# Fitting an antibody to a plasmid stabilization protein

This site asks a binder to handle two kinds of chemistry at once. Its helices and strands set leucines and isoleucines beside lysines and glutamates, and covering greasy side chains risks stripping water from their charged neighbours. The target is a plasmid stabilization system protein from the Bacteroidota/Chlorobiota group, and the binder is an antibody Fv.

Target: MRKIILSKRASKRLEKLLEYLEFEWSFKVKNDFIKQLDKSLKRIQKYPESCEQTRFVKGLHMLVVTKQTSLFYQFDSETITIVTLFDNRMNPDTLKKETA

Starting design: VH: QVQLVQSGAEVKKPGASVKVSCKAFGYTFSSYFIHWVRQAPGQGLEWVGWILTVFGVTNYAQKFQGRVTMTRDTSISTAYMELSRLRSDDTAVYYCARRLRGSDGFGIWGQGTMVTVSS VL: DIQMTQSPSSVSASVGDRVTIACRASESVGSSLNWYQQRPGKAPQLLIYAASNLESGVPSRFSGSGSGTDFTLTINSLQPEDFATYYCQQDVGTTSTFGGGTKLEIK

In silico complex, binder last:
């Protein structure tokens, strides 16, 4: 099974997302997200080509974890590198604050 | 109060292994990475790696690949760092650390665990 | 791994002096550069994050600047409690690295 590697950007965004879900929603919402993320990561470890490639970057795949959260990854024979992730509950609000 | 409390000092012989613990208090352990940093006597800080506590996913500095193993037990909010095939130049204080909420830096540090490797 | 080079390795200075410490990365780290103070026998303490942001409770005589590969920590009007070792840290990509440290000694 391929090893999961998190980029600095992905690891930073994941930590901030876990904080956001716990503090702005609830421990249950965070834990439900964790369960979905675990399931999704196990799926791409077995079937890394199963997710659609993005049109913007060659070899970059998008994994939809929940309705709110998508994860972007690349892979080779030994590793899956999580390049970044986005959550629409957090990202649109952050962009709004930064541009207002 | 957010706090990281580490296990006590260790004395080991070359070739042995050591396992240092880091227990978290005052926050949700599963929401944060735990980083490990060491410092040999009179030397600088050296990043060893991190563990994503919720999944046990790890990332190690190249120097430690193959000798370090980071684990955790989420039921007791504790992270572990194990270093095998110890050498005298592994003598150091080993710290666990966590990022502060709202900043990118390590603002929360354990008190450190002295590991001495001598014959 | 990104190499971090700090200079000088040590500096002697007097209370009231202005001290500047440099940190250079082997490749761009953007603004993902932190500064730490460490007193003897103590864990490091975060001073500055993201190149230029002072951590809460850090005196305003400390400042950080730079981006990309070249970074500077400045202490304006050195105080007795500032005699310590200072480290820069990059946290870009999949690993993190620290500079070799700068020991600030009383003259």
């Amino acid at each position: 099974m391929r090893k999961i590697i998190l980029s600095k950007r992905a690891s930073k965004r994941l930590e901030k997302l876990l904080e956001y879900l716990e503090f702005e929603w609830s421990f249950k919402v965070k834990n439900d997200f964790i369960k979905q993320l675990d399931k999704s990561l196990k799926r791409i470890q077995k079937y890394p080509e199963s997710c659609e490639q993005t049109r913007f970057v060659k070899g970059l795949h998008m994994l939809v974890v929940t309705k709110q959260t998508s994860l972007f990854y690349q892979f080779d024979s030994e590793t899956i590198t999580i390049v970044t992730l986005f959550d629409n509950r957090m990202n649109p609000d952050t962009l709004k604050k930064e541009t207002a | 109060q957010v706090q990281l409390v580490q296990s006590g000092a260790e004395v080991k012989k070359p070739g042995a292994s050591v396992k240092v613990s880091c227990k978290a208090f005052g926050y949700t352990f599963s929401s944060y990475f735990i980083h490990w940093v060491r410092q040999a006597p009179g030397q600088g800080l050296e990043w060893v790696g991190w563990i994503l506590t919720v999944f046990g996913v790890t990332n190690y500095a190249q120097k430690f690949q193959g000798r370090v193993t980071m684990t955790r037990d989420t039921s007791i909010s504790t992270a572990y760092m194990e270093l095998s095939r110890l050498r005298s130049d592994d003598t150091a204080v080993y710290y666990c650390a966590r990022r502060l909420r709202g900043s990118d830096g390590f603002g929360i540090w354990g008190q450190g665990t002295m590991v001495t490797v001598s014959s | 791994d990104i190499q971090m080079t700090q200079s000088p390795s040590s500096v002697s200075a007097s209370v009231g002096d202005r001290v500047t410490i440099a940190c250079r990365a082997s490749e761009s780290v953007g603004s993902s550069l932190n500064w730490y103070q460490q007193r003897p026998g103590k864990a490091p303490q975060l001073l500055i994050y993201a190149a230029s942001n002072l951590e809460s409770g850090v005196p305003s005589r400390f400042s950080g600047s730079g981006s990309g590969t070249d970074f500077t920590l400045t202490i304006n009007s050195l105080q007795p409690e500032d005699f310590a070792t200072y480290y820069c840290q990059q946290d870009v990509g999949t690993t993190s690295t620290f500079g070799g440290g700068t020991k600030l000694e009383i003259k």

Every complex here is a computed model, and every binding outcome is a prediction drawn from it. Numbering is sequential along each chain. Antibody residues are marked VH or VL, and unmarked residues belong to the target.

1. The first replacement is VH phenylalanine 33 to tyrosine. The phenylalanine rests against Leu6, Ser11 and Glu15, and its backbone hydrogen-bonds to Glu15. The change is predicted to be strongly deleterious, so the start remains the working design. No reliable binding pose emerges, perhaps because the added hydroxyl has no room.

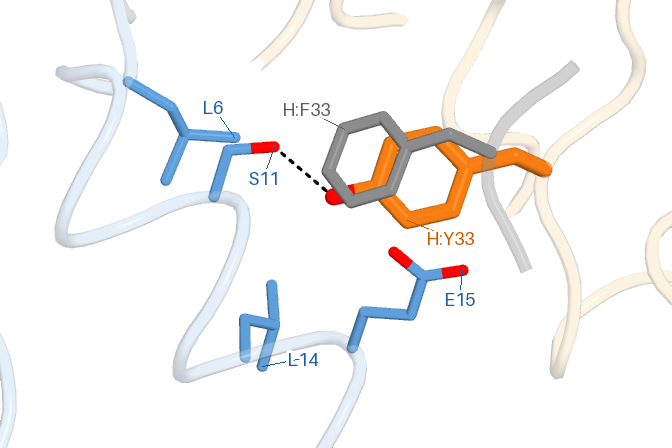
VH phenylalanine 33 (gray) to tyrosine (orange), with target Leu6, Ser11, Leu14 and Glu15 in blue. Only one of the repeated predictions is pictured each time, with dashes for its possible hydrogen bonds; only those that persist from model to model count as bonds in the text.

2. Next comes VH phenylalanine 55 to threonine, removing a ring that lies against Leu37 and Asp38. This ranks far better and becomes the working design. Threonine only grazes those residues and Leu41, but VH Leu52 now meets Leu14, VH Val57 meets Ile4, and VH Arg99 hydrogen-bonds to Ser11, while VH Arg101 leaves Glu19 and Phe23. The rigid ring may have kept its neighbours from settling.

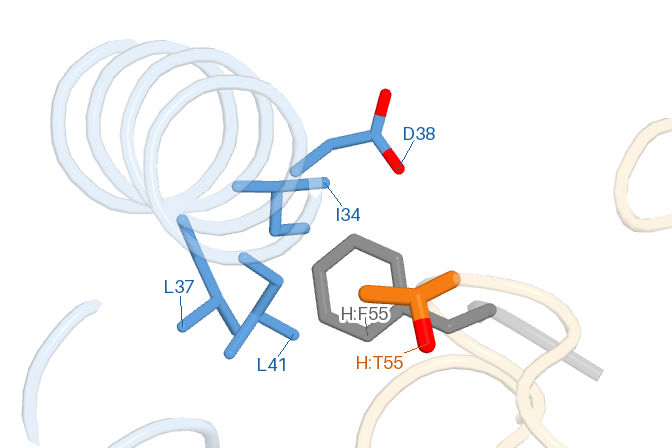
VH phenylalanine 55 to threonine, beside target Ile34, Leu37, Asp38 and Leu41.

3. VL serine 32 to aspartate puts a charge on a hydrogen-bond partner of Lys8. The replacement is predicted to be neutral and is not kept. Aspartate forms a salt bridge with Lys8, whose value may be offset by the cost of desolvating the charges.

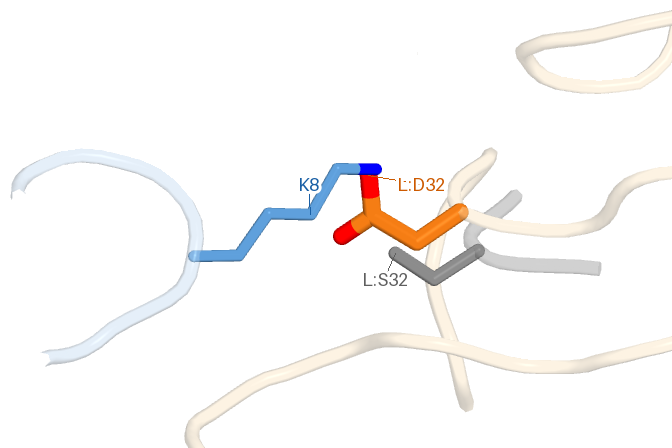
VL serine 32 to aspartate, with target Lys8.

4. VH valine 54 to isoleucine enlarges a side chain that touches Ile34. The design ranks far worse. Isoleucine keeps that contact and adds Leu18, so the contacts alone do not explain the loss, though crowding is possible.

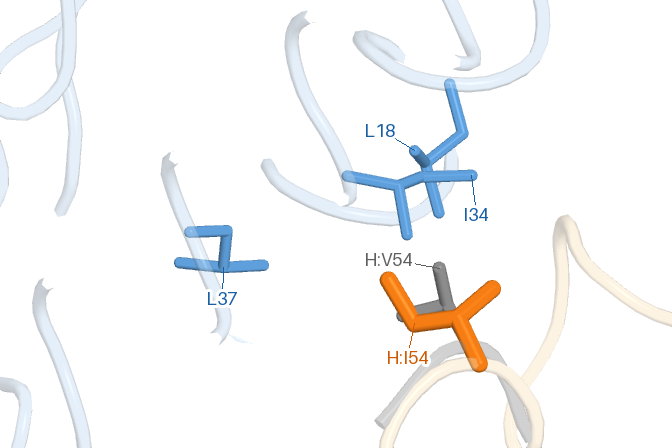
VH valine 54 to isoleucine, near target Leu18, Ile34 and Leu37.

5. This design pairs VH serine 31 to glutamine with VH asparagine 59 to glutamine. The original residues hydrogen-bond to Lys30 and Lys3, respectively. The pair is predicted to impair binding severely. VH Gln31 lies against Leu18 and Glu19 and bonds to Glu22, while VH Gln59 touches Ile5. Losing both bonds to lysine may be the cost, but neither replacement can be singled out.

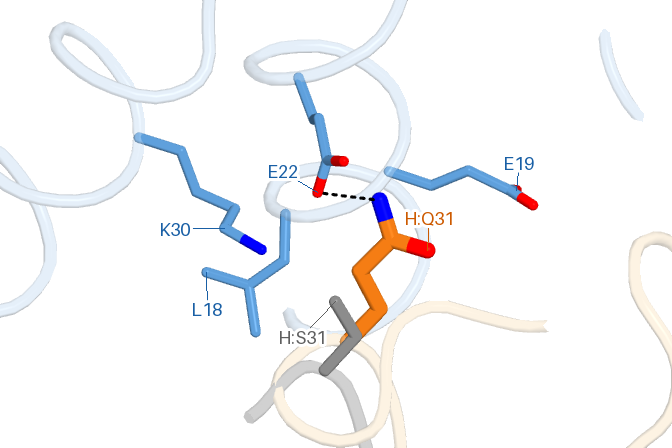
VH serine 31 to glutamine, with target Leu18, Glu19, Glu22 and Lys30.

6. VH valine 57 to leucine lengthens a residue that sits on Ile4. The ranking hardly moves, and the working design stands. Leucine reaches Leu6 and Leu41 as well as Ile4, but the antibody adopts a different pose, so these contacts need not be a net gain.

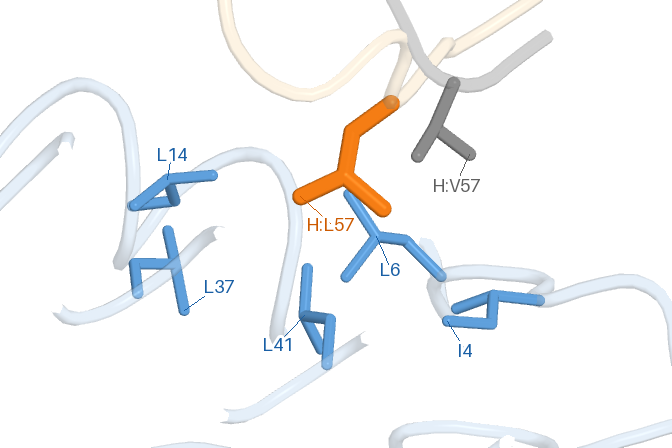
VH valine 57 to leucine, among target Ile4, Leu6, Leu14, Leu37 and Leu41.

7. VH valine 57 to leucine, at the Ile4 contact, now accompanies VH arginine 99 to threonine. The arginine hydrogen-bonds to Ser11, leans on Lys12 and forms a salt bridge with Glu15. The combination ranks far worse and yields no dependable pose. Since the leucine alone is predicted to be neutral, losing arginine is the likelier cause.

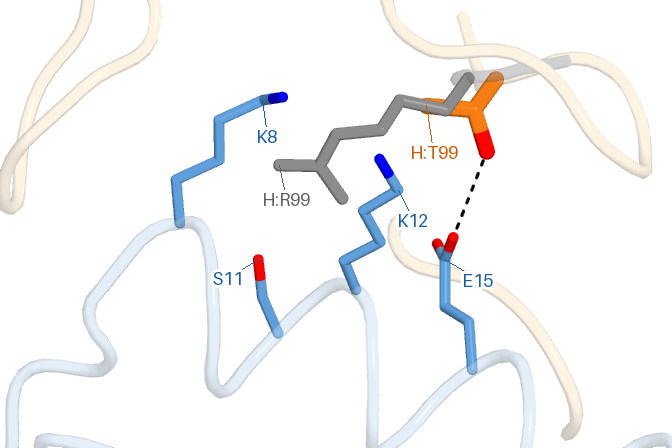
VH arginine 99 to threonine, with target Lys8, Ser11, Lys12 and Glu15.

8. Two small residues gain branches: VH serine 30 to threonine and VH serine 103 to valine. The first serine hydrogen-bonds to Lys30, and the second brushes Lys12. Together the replacements are predicted to be highly deleterious. The modelled complex is too uncertain to show why, although branching near the backbone could strain either loop.

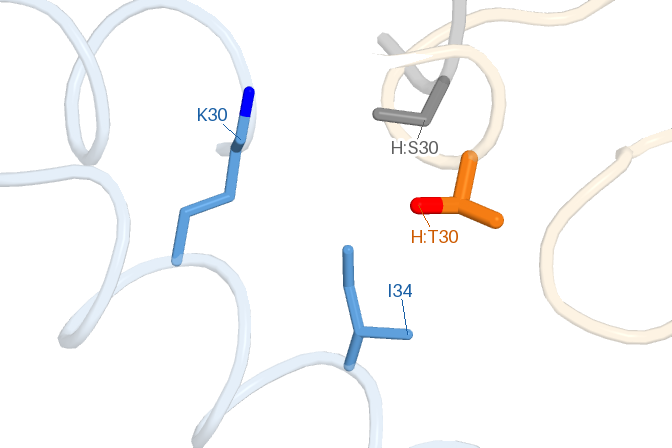
VH serine 30 to threonine, beside target Lys30 and Ile34.

9. VH valine 57 to leucine and VL serine 32 to aspartate are combined, altering the contact with Ile4 and the hydrogen bond to Lys8. The pair is predicted to improve binding, and both enter the working design. Leucine stays on Ile4, and aspartate makes its salt bridge with Lys8. Each ranks as neutral alone, so two small gains may be adding up.

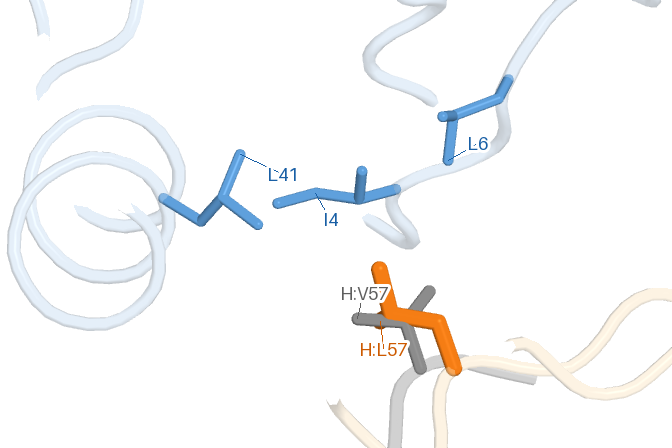
VH valine 57 to leucine, with target Ile4, Leu6 and Leu41.

10. VH serine 31 to leucine comes with VL glycine 93 to isoleucine. The serine hydrogen-bonds to Lys30, and the glycine pairs backbone to backbone with Lys8. This design ranks worse. Leucine covers Leu18 and Glu19, isoleucine meets Ile5, and new backbone bonds form nearby. However, VH loses hydrogen bonds to Lys30, Glu22 and Glu19, which may outweigh those gains.

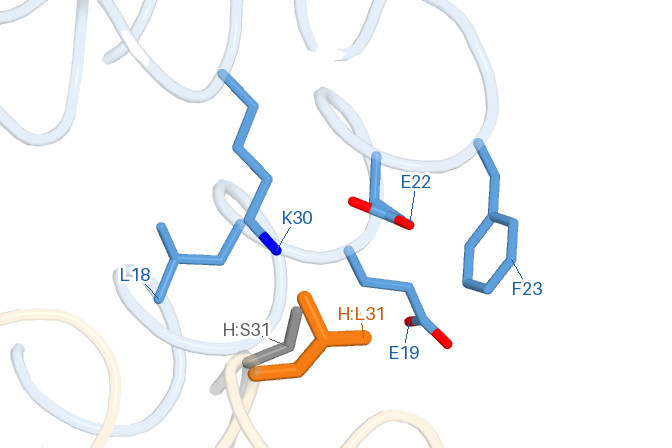
VH serine 31 to leucine, near target Leu18, Glu19, Glu22 and Lys30.

11. VH threonine 55 to leucine is paired with VL glycine 93 to methionine. The threonine only skims Leu37, while the glycine holds its backbone bond to Lys8. The result is predicted to be beneficial and becomes the working design. Leucine settles against Leu37 and Asp38, and methionine touches Ser7 while preserving the backbone bond. Better packing at either position could be responsible.

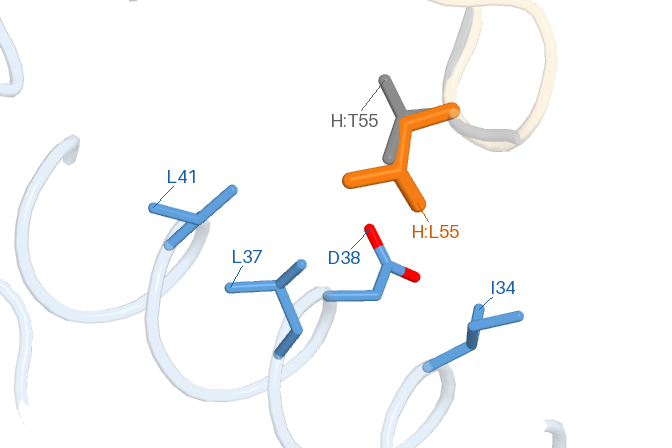
VH threonine 55 to leucine, with target Ile34, Leu37, Asp38 and Leu41.

12. VH arginine 99 to aspartate reverses the charge facing Ser11 and Glu15, and VL threonine 94 to serine trims a residue touching Ile5. Predicted binding is sharply impaired. Aspartate sits close to Glu15, serine scarcely reaches Leu6, and the pose shifts, breaking bonds from VH Thr28 to Glu22 and VH Phe33 to Glu15. Repulsion between the acids probably contributes.

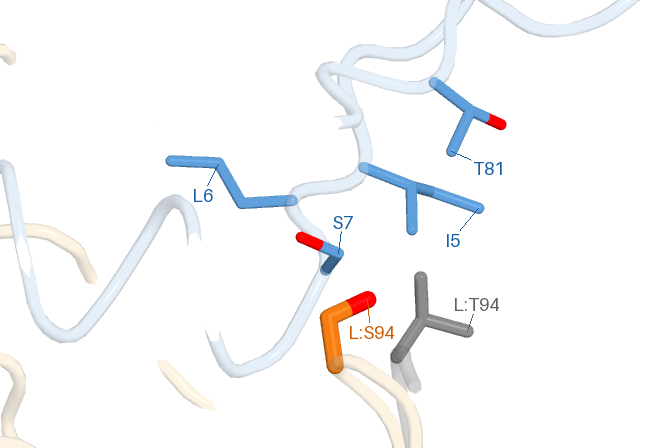
VL threonine 94 to serine, beside target Ile5, Leu6, Ser7 and Thr81.

13. Two acids arrive with VH threonine 58 to glutamate and VL valine 92 to aspartate. The threonine's backbone bonds to Lys3, and the valine lightly touches Lys8. The design ranks about the same and is set aside. Both new residues make only glancing contacts, and neither forms a salt bridge, which may explain why the charges add little.

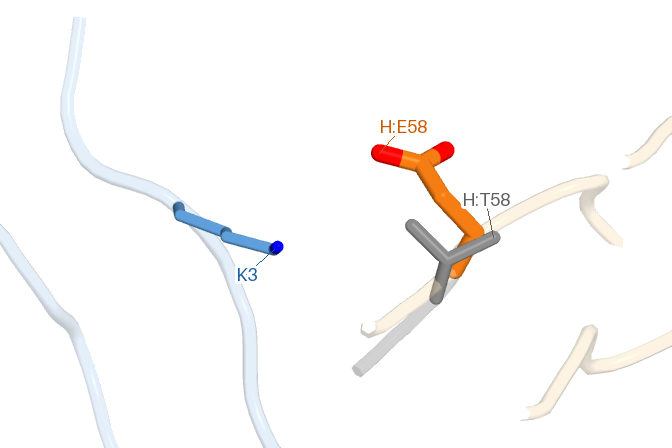
VH threonine 58 to glutamate, with target Lys3.

14. VH tyrosine 32 to lysine replaces a ring lying on Glu15 and Glu19, while VH valine 54 to leucine changes the partner of Ile34. This ranks far worse, with no trustworthy pose. Lost aromatic packing could be at fault, as could extra bulk at VH 54, which would fit the isoleucine result.

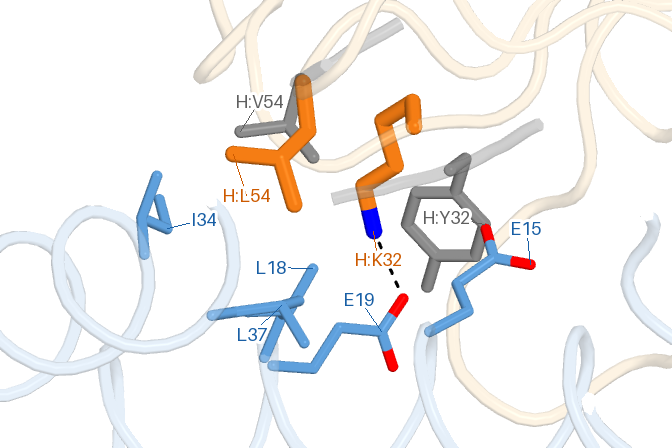
VH tyrosine 32 to lysine and VH valine 54 to leucine, with target Glu15, Leu18, Glu19 and Ile34.

15. VH serine 30 to threonine joins VH phenylalanine 33 to tyrosine. The serine bonds to Lys30, and the ring contacts Leu6, Ser11 and Glu15. The pair is predicted to be strongly deleterious. Threonine keeps its bond, but tyrosine loses Leu6, and VL Asp91 loses a salt bridge with Lys8. Tyrosine is the main suspect, given its result alone.

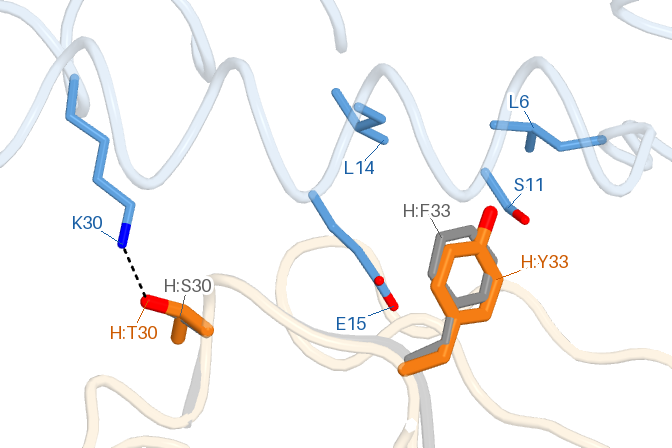
VH phenylalanine 33 to tyrosine and VH serine 30 to threonine, with target Leu6, Ser11, Glu15 and Lys30.

16. VH serine 31 to asparagine and VH asparagine 59 to serine alter a hydrogen bond to Lys30 and a contact with Ile5, respectively. The predicted effect is neutral, so neither is retained. VH Asn31 keeps Lys30, bonds to Glu22 and touches Leu18 and Glu19, while VH Ser59 merely brushes Lys3 and Ile4. Gains on the helix and in VL backbone bonds may balance losses around Lys3 and Ile5.

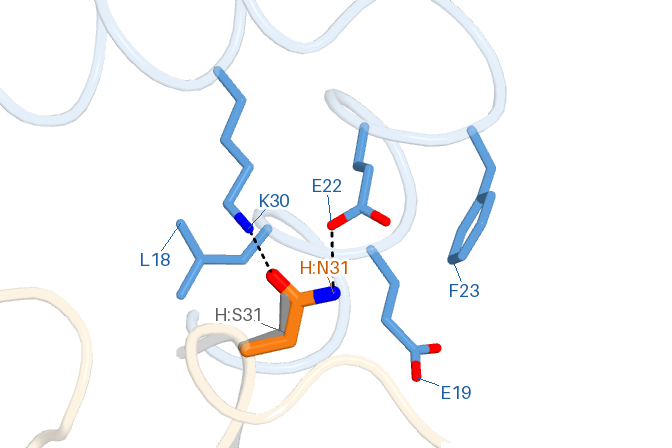
VH serine 31 to asparagine, near target Leu18, Glu19, Glu22 and Lys30.

17. VH phenylalanine 33 to tyrosine and VH arginine 99 to aspartate change two residues that both engage Ser11 and Glu15. The design ranks far worse and cannot be placed on the target with confidence. A crowded hydroxyl and repulsion from Glu15 are both plausible reasons.

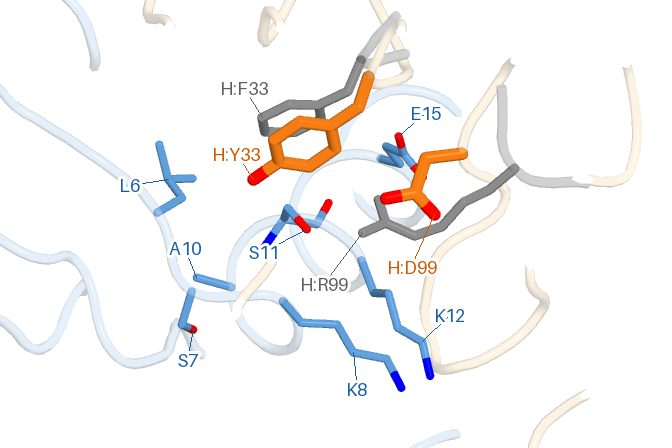
VH phenylalanine 33 to tyrosine and VH arginine 99 to aspartate, overlaid on the working design's pose near target Leu6, Ser11, Lys12 and Glu15.

18. VH arginine 99 to isoleucine, on its own, puts a hydrocarbon in place of the partner of Ser11 and Glu15. It is predicted to impair binding. Isoleucine finds no stable contact, and VH Thr28 loses its bond to Glu22, suggesting that arginine's reach and charge matter here.

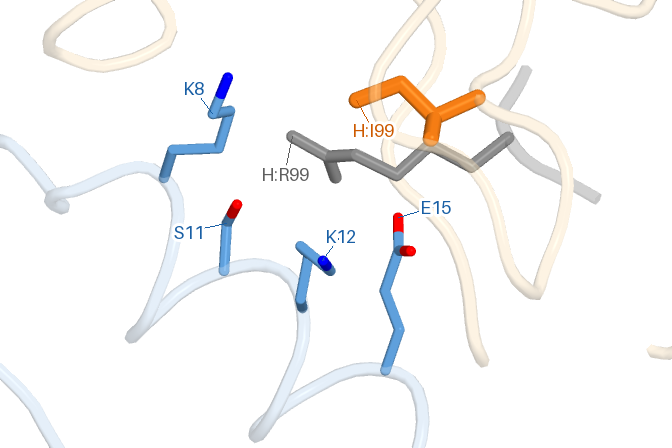
VH arginine 99 to isoleucine, with target Lys8, Ser11, Lys12 and Glu15.

The best overall is design 11, which ranks far better than the start and has a confidently modelled interface. It carries VH phenylalanine 55 to leucine, VH valine 57 to leucine, VL serine 32 to aspartate and VL glycine 93 to methionine.

Final design: VH: QVQLVQSGAEVKKPGASVKVSCKAFGYTFSSYFIHWVRQAPGQGLEWVGWILTVLGLTNYAQKFQGRVTMTRDTSISTAYMELSRLRSDDTAVYYCARRLRGSDGFGIWGQGTMVTVSS VL: DIQMTQSPSSVSASVGDRVTIACRASESVGSDLNWYQQRPGKAPQLLIYAASNLESGVPSRFSGSGSGTDFTLTINSLQPEDFATYYCQQDVMTTSTFGGGTKLEIK

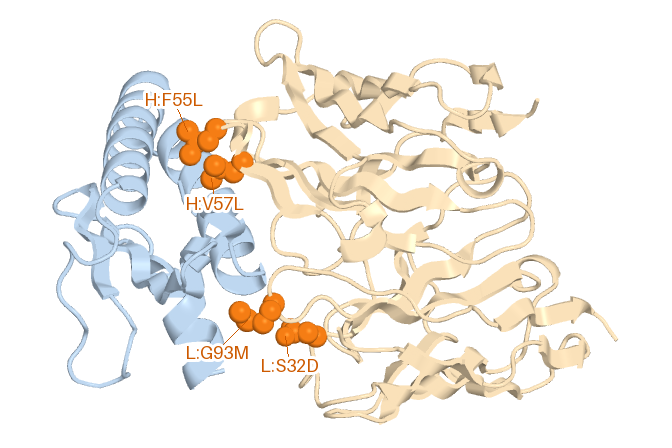
The final complex, with the target pale blue, the antibody pale orange and side chains that differ from the start as orange spheres.

The predictions favor a binder that answers this target's charges locally. VH Arg99 pairs with Glu15, while VL Asp32, VL Asp91 and VH Asp104 surround Lys8, the last also reaching Lys12. Small polar residues at VH 28, 30 and 31 supply hydrogen bonds to Glu22 and Lys30.

For packing, they favor VH Phe33 against Leu6, VH Tyr32 over Glu15 and Glu19, and a compact VH Val54 on Ile34. VH Leu55 on Leu37, VH Leu57 on Ile4 and VL Met93 on Ser7 also suit the site, though their benefit, like that of VL Asp32, appears only in paired replacements. The changes to avoid are a hydroxyl on the VH 33 ring, a larger residue at VH 54, phenylalanine at VH 55 and the loss of arginine at VH 99.